The target is a DUF4873 domain-containing protein from Antrihabitans, possibly just one domain of it: MADSHERSDYIGPGRLTIDGCDFDVEIELRGVFQPIDGLYRWYGRTRPAPQLCEVLRGRRAKARLKTPEGESVATVGDLDFWGRYRLEGTGRPPFHRRASVE

The starting binder is an antibody Fv, numbered sequentially along each chain: VH: QVQLQQSGPELVRPGVSVKISCKGSGHTFTIRTDHWVRQSHVKSLEWIGVINTVNGKTNYNQRFKGKATMTVDKSSSTAYLELARLTSEDSAIYYCSRREFGENHIYTYWGQGTTLTVSS VL: DIMLTQSPLSLPVSLGDQASISCRSSQGFYTFFGGVPLEWYLQKPGQSPKLLIYKVSNRDSGVPDRFSGSGSGTDFILKISRVEAEDLGVYYCFQSGEDFFTFGGGTKLEIK

Predicted structure:
Amino acid sequence: MADSHERSDYIGPGRLTIDGCDFDVEIELRGVFQPIDGLYRWYGRTRPAPQLCEVLRGRRAKARLKTPEGESVATVGDLDFWGRYRLEGTGRPPFHRRASVE
Amino acid sequence: QVQLQQSGPELVRPGVSVKISCKGSGHTFTIRTDHWVRQSHVKSLEWIGVINTVNGKTNYNQRFKGKATMTVDKSSSTAYLELARLTSEDSAIYYCSRREFGENHIYTYWGQGTTLTVSS
Amino acid sequence: DIMLTQSPLSLPVSLGDQASISCRSSQGFYTFFGGVPLEWYLQKPGQSPKLLIYKVSNRDSGVPDRFSGSGSGTDFILKISRVEAEDLGVYYCFQSGEDFFTFGGGTKLEIK
């Protein structure tokens, strides 16, 4: 459970729509069922995206996140210490769930 | 090219506080983090902490909580490290290290170091 | 806390030798995008540390190709294929999980 990089459910391009503007980013997403509140949650990171810094200016924002595999509402927010924006959502994710792979 | 200039050497008595500065110039990117690192004659490099200049979030090495306080002044591109209640064991060279996050690359810069001598 | 253990502590070499420096972490790293946030630095006498390698194996700009990094899991190696005089100094590995950053104890590369 501590090393979960092999559990990535999506790696690839994504389009964030924030306040009607589109931003193309590279993302990695993971999904998990949270037993405590009974919700399916998904989360991830963008690669560093300086264009988002100008729009977000340190704020969190709701966005529509679209990938080739689906679309969902996401929260885009907190930079981590590697310059990556966090992505979070609940319910149906913007990706197809994949079985563990070889 | 980014250049980081740290404040000059400090010679102080035990029990006082000191504030070290790290001023940058020549920056290209807006997403940045600052790390503070110390090096004493008896220990190798020690990580003190990191501050994200965009959102102001910090994380400290547990050994330096209560000792060190990191802040930034965005308008002057200057990072600060304040060290409280100094003892002779705080004598060391203190470095700032700044990262800029570009589209495809992380750029890392170091200040020249600030020597702190705490002497009774 | 993640600990990084470097070996050897001192590595005497002749110019032209190959050198290998080991860095072992106490646990694996959590990261996105498959990158392990493990870096190598060189500190020459009287100078600030200088980044050599980031994300295990990527050379920083201007770093000669005689430097190479490798490793996975908890075990990482820096190799210098032909040591030159300008390579002498102390080498440090450096890591981050999501929230913590740690230096290794250092390896002094010096002439026999």

The site combines a patch of target strands, carrying E28, R30, Y43 and R45, with loops running through R47 and P48 and from L79 to Y85. Light-chain CDR1 lies across the strands, while both chains meet target F81 and W82. All structures and effects described here are a model's predictions, plausible but unverified by experiment. Each step mutates the template, meaning the best design so far.

Step 1. Provided light-chain Y30F+F33H+F101A is present, the binder's hold on the target is predicted to loosen sharply. In the template, light-chain F33 lies against target E26 to E28, R45 to R47 and R84, light-chain F101 touches target F81 and W82, and light-chain Y30 contributes little contact. The variant cannot be placed reliably, so lost hydrophobic packing is only a plausible explanation.

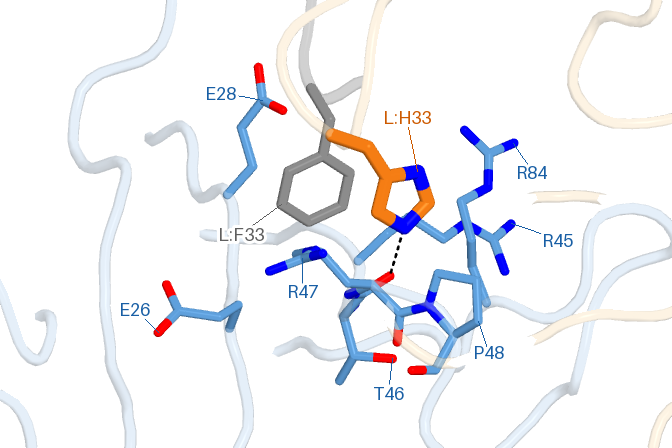
Light-chain F33H near target E28, R45 and R47, with the old side chain gray, the new one orange and target residues blue. The close-ups each come from a single predicted structure, whose polar contacts are dashed; a bond that most other predictions lack is treated as absent in the text.

Step 2. With heavy-chain F101L and light-chain F29H+F33Y, modelled binding falls far short of the template's. Heavy-chain F101 normally rests on target P48, W82 and G83, whereas light-chain F29 has no consistent partner. Again no dependable structure emerges. Leucine may cover too little surface, or the hydroxyl of light-chain Y33 may fit poorly.

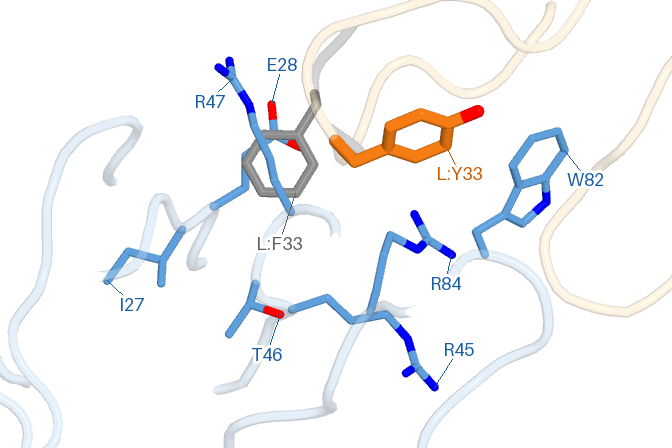
Light-chain F33Y beside target I27, E28, R45 and R47.

Step 3. The affinity of the heavy-chain N52L+E103P variant is estimated to be higher than the template's. Heavy-chain N52 touches target F81, and leucine reaches target L79 as well, a sensible match of nonpolar side chains. Heavy-chain K57 also gains a hydrogen bond to the target L79 backbone. Heavy-chain E103 only grazes the target and the proline makes no steady contact, though it could stiffen the loop. Both mutations enter the template.

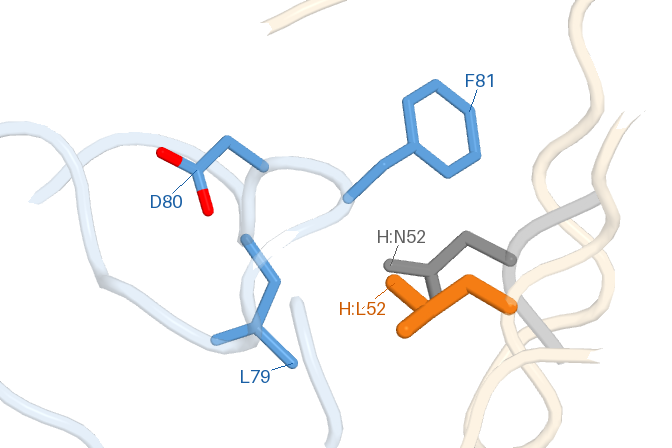
Heavy-chain N52L beside target L79, D80 and F81.

Step 4. With heavy-chain I31W and light-chain F32D present, the predicted hold weakens greatly. The tryptophan keeps isoleucine's contact with target C53 and trades P48 for P50. Light-chain F32 covers target E28, R30 and Y43 to R45, but aspartate merely brushes E28, another acid. Uncovering that surface is the likelier cause.

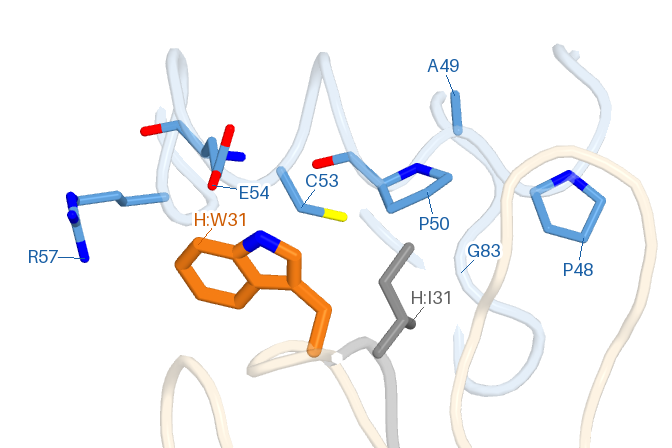
Heavy-chain I31W near target P48, P50 and C53.

Step 5. Combining heavy-chain T33Q with light-chain F32R gives computed binding that badly underperforms the template. Heavy-chain T33 normally sits against target F81, and light-chain F32 against the strands. No trustworthy arrangement is found for the variant. Glutamine may crowd F81, and the new arginine may be repelled by target R30 and R45.

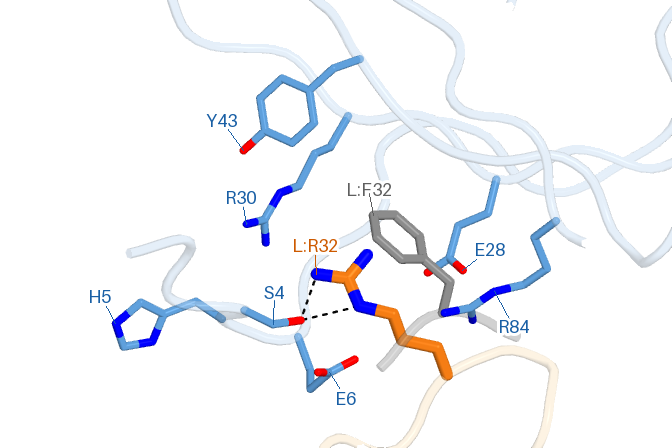
Light-chain F32R near target E28, R30, Y43 and R84.

Step 6. The heavy-chain I51Q+I106V variant's estimated affinity is close to that of the template, which is kept. Heavy-chain position 51 goes from no regular contact to skimming target F81. Valine touches target W82 as isoleucine does, suggesting that the missing carbon matters little.

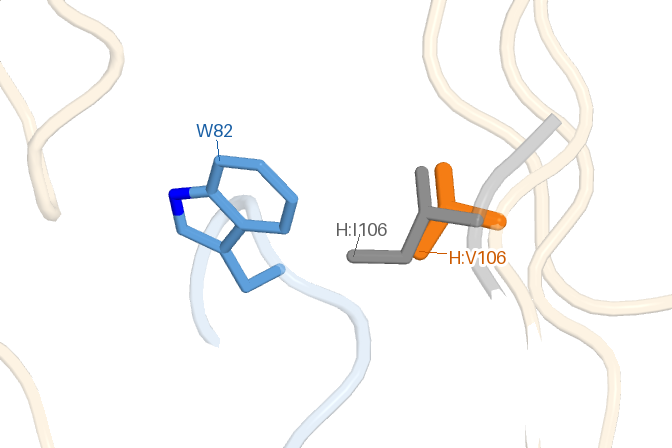
Heavy-chain I106V beside target W82.

Step 7. Provided heavy-chain V50L and light-chain F101A are present, the hold is expected to loosen. Leucine keeps valine's contact with target F81, but alanine gives up the one made by light-chain F101. Heavy-chain T33 also leaves F81, and heavy-chain L52 and K57 lose their contacts with target L79. The fit around F81 appears sensitive to added bulk, a missing ring, or both.

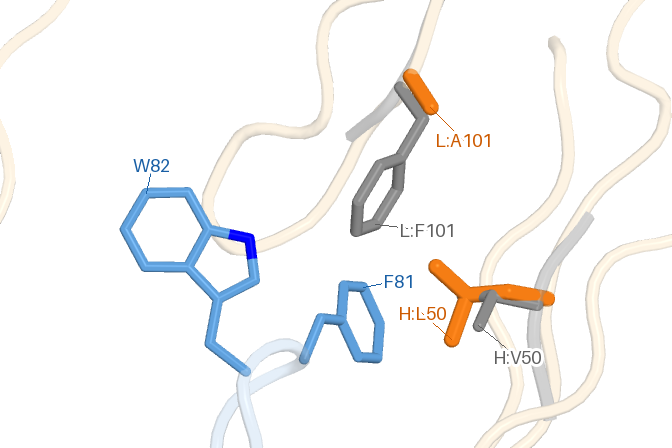
Light-chain F101A and heavy-chain V50L around target F81 and W82.

Step 8. With heavy-chain I106P and light-chain Y30L+F32W, predicted binding outperforms the template. Light-chain W32 keeps the phenylalanine's partners and extends to target R84, and a broad indole ring is well suited to lying against arginines. Light-chain L30 gives up tyrosine's packing on target H5 and hydrogen bond to target R30, while heavy-chain P106 still meets target W82. The tryptophan is an attractive explanation, but it is not tested alone. All three mutations are carried forward.

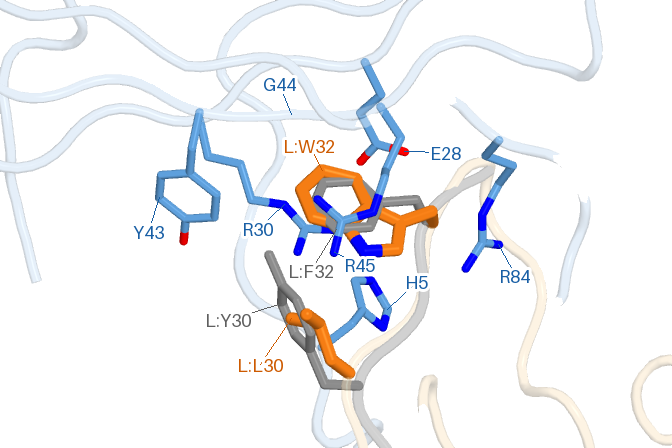
Light-chain F32W and Y30L near target H5, E28, R30, R45 and R84.

Step 9. For heavy-chain P103W with light-chain W32D, affinity is estimated to be much lower than the template's. Heavy-chain position 103 is peripheral with either residue. Light-chain D32 forms a salt bridge with target R84, but the ring's broad packing disappears, along with the backbone hydrogen bond from light-chain T31 to target R30. Charge pairing here seems a poor substitute for covering the surface.

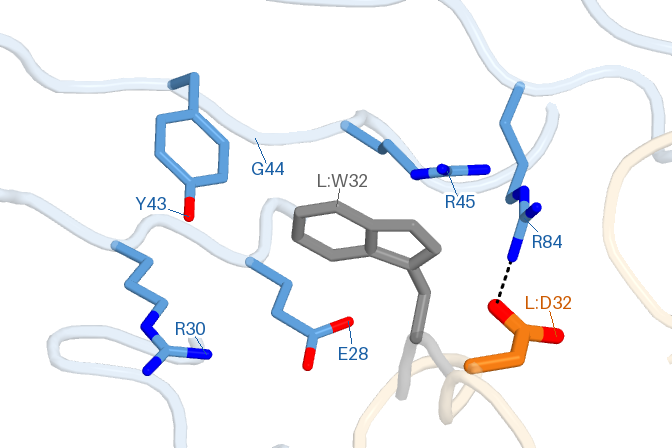
Light-chain W32D beside target E28, R30, R45 and R84.

Step 10. Given heavy-chain F29S+N104Y and light-chain D60A, the modelled hold stays about the same, and so the template stands. Heavy-chain S29 begins to graze target P50, heavy-chain position 104 loses a faint contact with target R47, and light-chain position 60 remains out of contact. Such marginal involvement probably explains the tolerance.

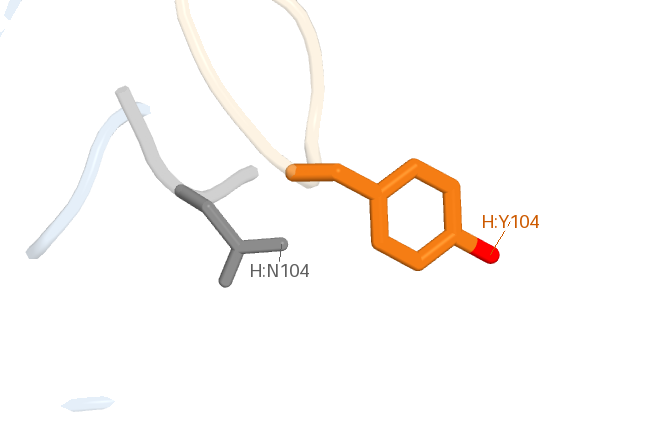
Heavy-chain N104Y, with no target residue near enough to be drawn.

Step 11. The light-chain F33S+E98Y variant's predicted binding trails the template's by a wide margin. Light-chain S33 keeps the backbone hydrogen bond to target E28 and adds another, but loses the ring's extensive packing. Light-chain Y98 only brushes target W82, where glutamate paired with target R45, R84 and R86. The binder shifts position, and either loss could be responsible.

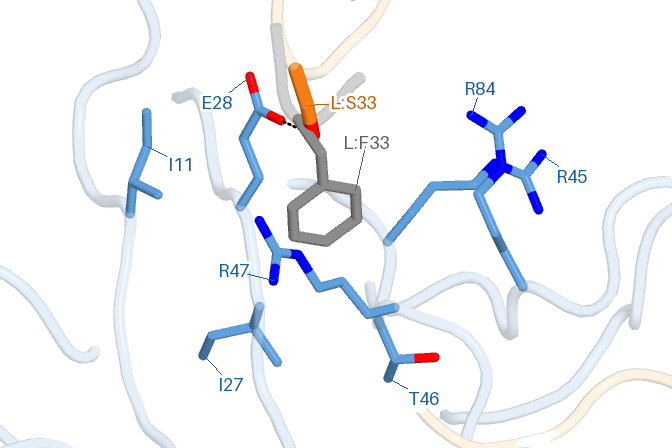
Light-chain F33S near target I11, I27, E28, R45 and R47.

Step 12. With heavy-chain R99K and light-chain F33Y+S96R, estimated affinity is far below the template's. Light-chain Y33 retains target E28 and R47 but no longer lies against I11, E26, I27, R45 or T46, so even an added hydroxyl may unseat the ring. Heavy-chain position 99 loses a slight contact with target W82. Light-chain R96 touches W82 as serine does, though its bulk and charge could also do harm.

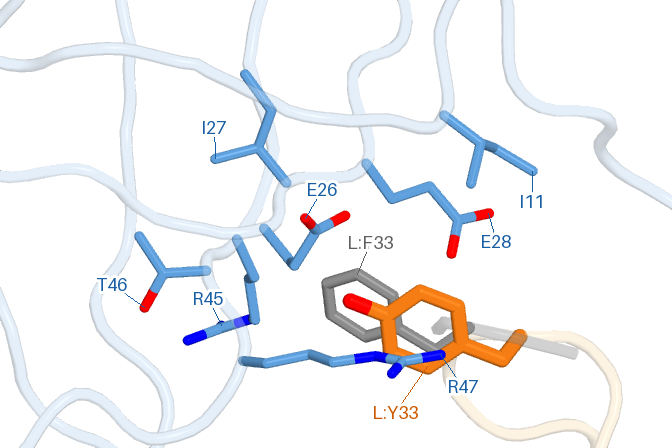
Light-chain F33Y among target I11, E26, E28, R45 and R47.

Step 13. Provided heavy-chain N55K+P106W is present, the grip is expected to hold roughly level, leaving the template unchanged. Where asparagine skims target R57 and G58, heavy-chain K55 hydrogen-bonds to the G58 backbone and forms a salt bridge with target D78. Heavy-chain W106 meets target W82 as proline does. The contacts do not explain why the new polar interactions bring no net gain.

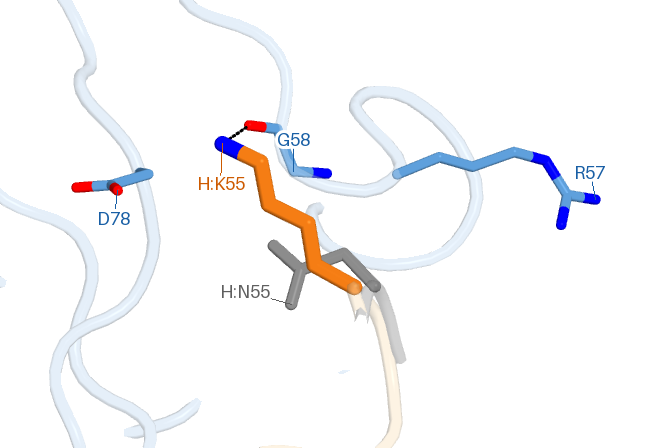
Heavy-chain N55K near target R57, G58 and D78.

Step 14. With heavy-chain T30P and light-chain G35D, computed binding surpasses the template's. Threonine hardly reaches target P50, whereas proline settles against P50 and C53. Nearby, heavy-chain F29 gains P50 and heavy-chain I31 gains target L79 and Y85. Light-chain D35 forms a salt bridge with target R47, where glycine offers no contact. Either addition could help, and both join the template.

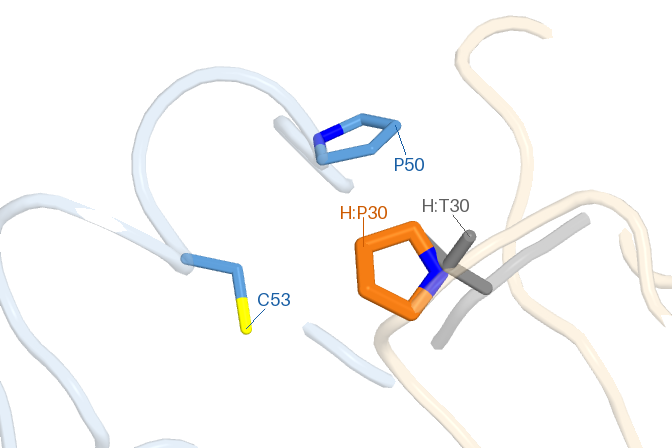
Heavy-chain T30P beside target P50 and C53.

Step 15. The light-chain W32F+F101S variant's affinity is estimated to be lower than the template's. Light-chain F32 touches the same target residues as tryptophan, while serine abandons target F81, and heavy-chain F29 and P103 slip off target P50. New salt bridges from light-chain E98 to target R84 and R86 do not make up the difference. The loss at F81 echoes step 7, although the smaller ring at light-chain position 32 may contribute.

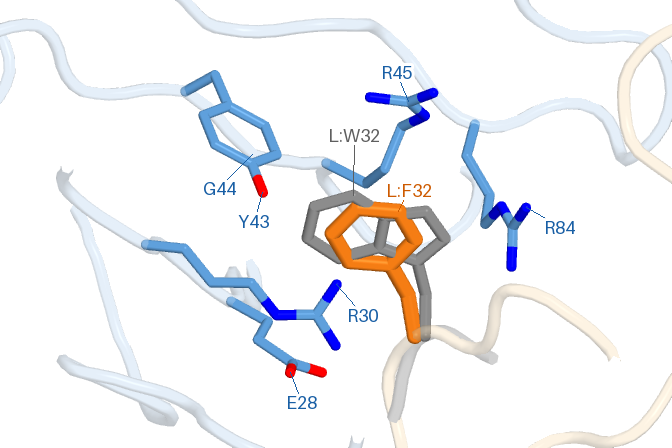
Light-chain W32F against target E28, R30, Y43, R45 and R84.

The best design overall comes from step 14 and carries heavy-chain T30P+N52L+E103P+I106P and light-chain Y30L+F32W+G35D. It has a confidently modelled interface and is predicted to bind far better than the starting design: VH: QVQLQQSGPELVRPGVSVKISCKGSGHTFPIRTDHWVRQSHVKSLEWIGVILTVNGKTNYNQRFKGKATMTVDKSSSTAYLELARLTSEDSAIYYCSRREFGPNHPYTYWGQGTTLTVSS VL: DIMLTQSPLSLPVSLGDQASISCRSSQGFLTWFGDVPLEWYLQKPGQSPKLLIYKVSNRDSGVPDRFSGSGSGTDFILKISRVEAEDLGVYYCFQSGEDFFTFGGGTKLEIK

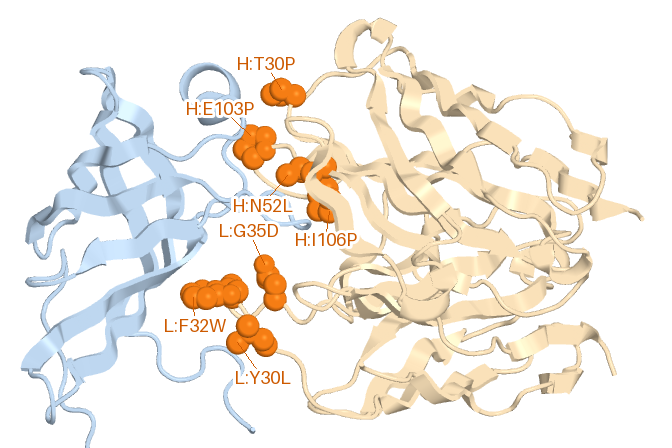
The final complex, with the target pale blue, the binder pale orange and side chains that differ from the start as orange spheres.

Because mutations always come in groups, the lessons for single positions are inferences. The predictions favor aromatic cover for the target's strands: tryptophan or phenylalanine at light-chain position 32, over target E28, R30 and Y43 to R45, and phenylalanine at light-chain position 33. They also favor a mostly nonpolar enclosure for target F81, built from heavy-chain T33, V50 and L52 and light-chain F101, with heavy-chain F101 retained against target P48 and W82.

Toward the edges, the favored design places heavy-chain P30 against target P50 and C53, and the acidic light-chain D35 and E98 opposite target R47 and R45. Heavy-chain position 106 appears to accept nonpolar residues of many sizes.

The changes to avoid are a charge at light-chain position 32, histidine, serine or even tyrosine at light-chain position 33, and a small residue at light-chain position 101. In these predictions, salt bridges are best added around the aromatic contacts, with the rings themselves left in place.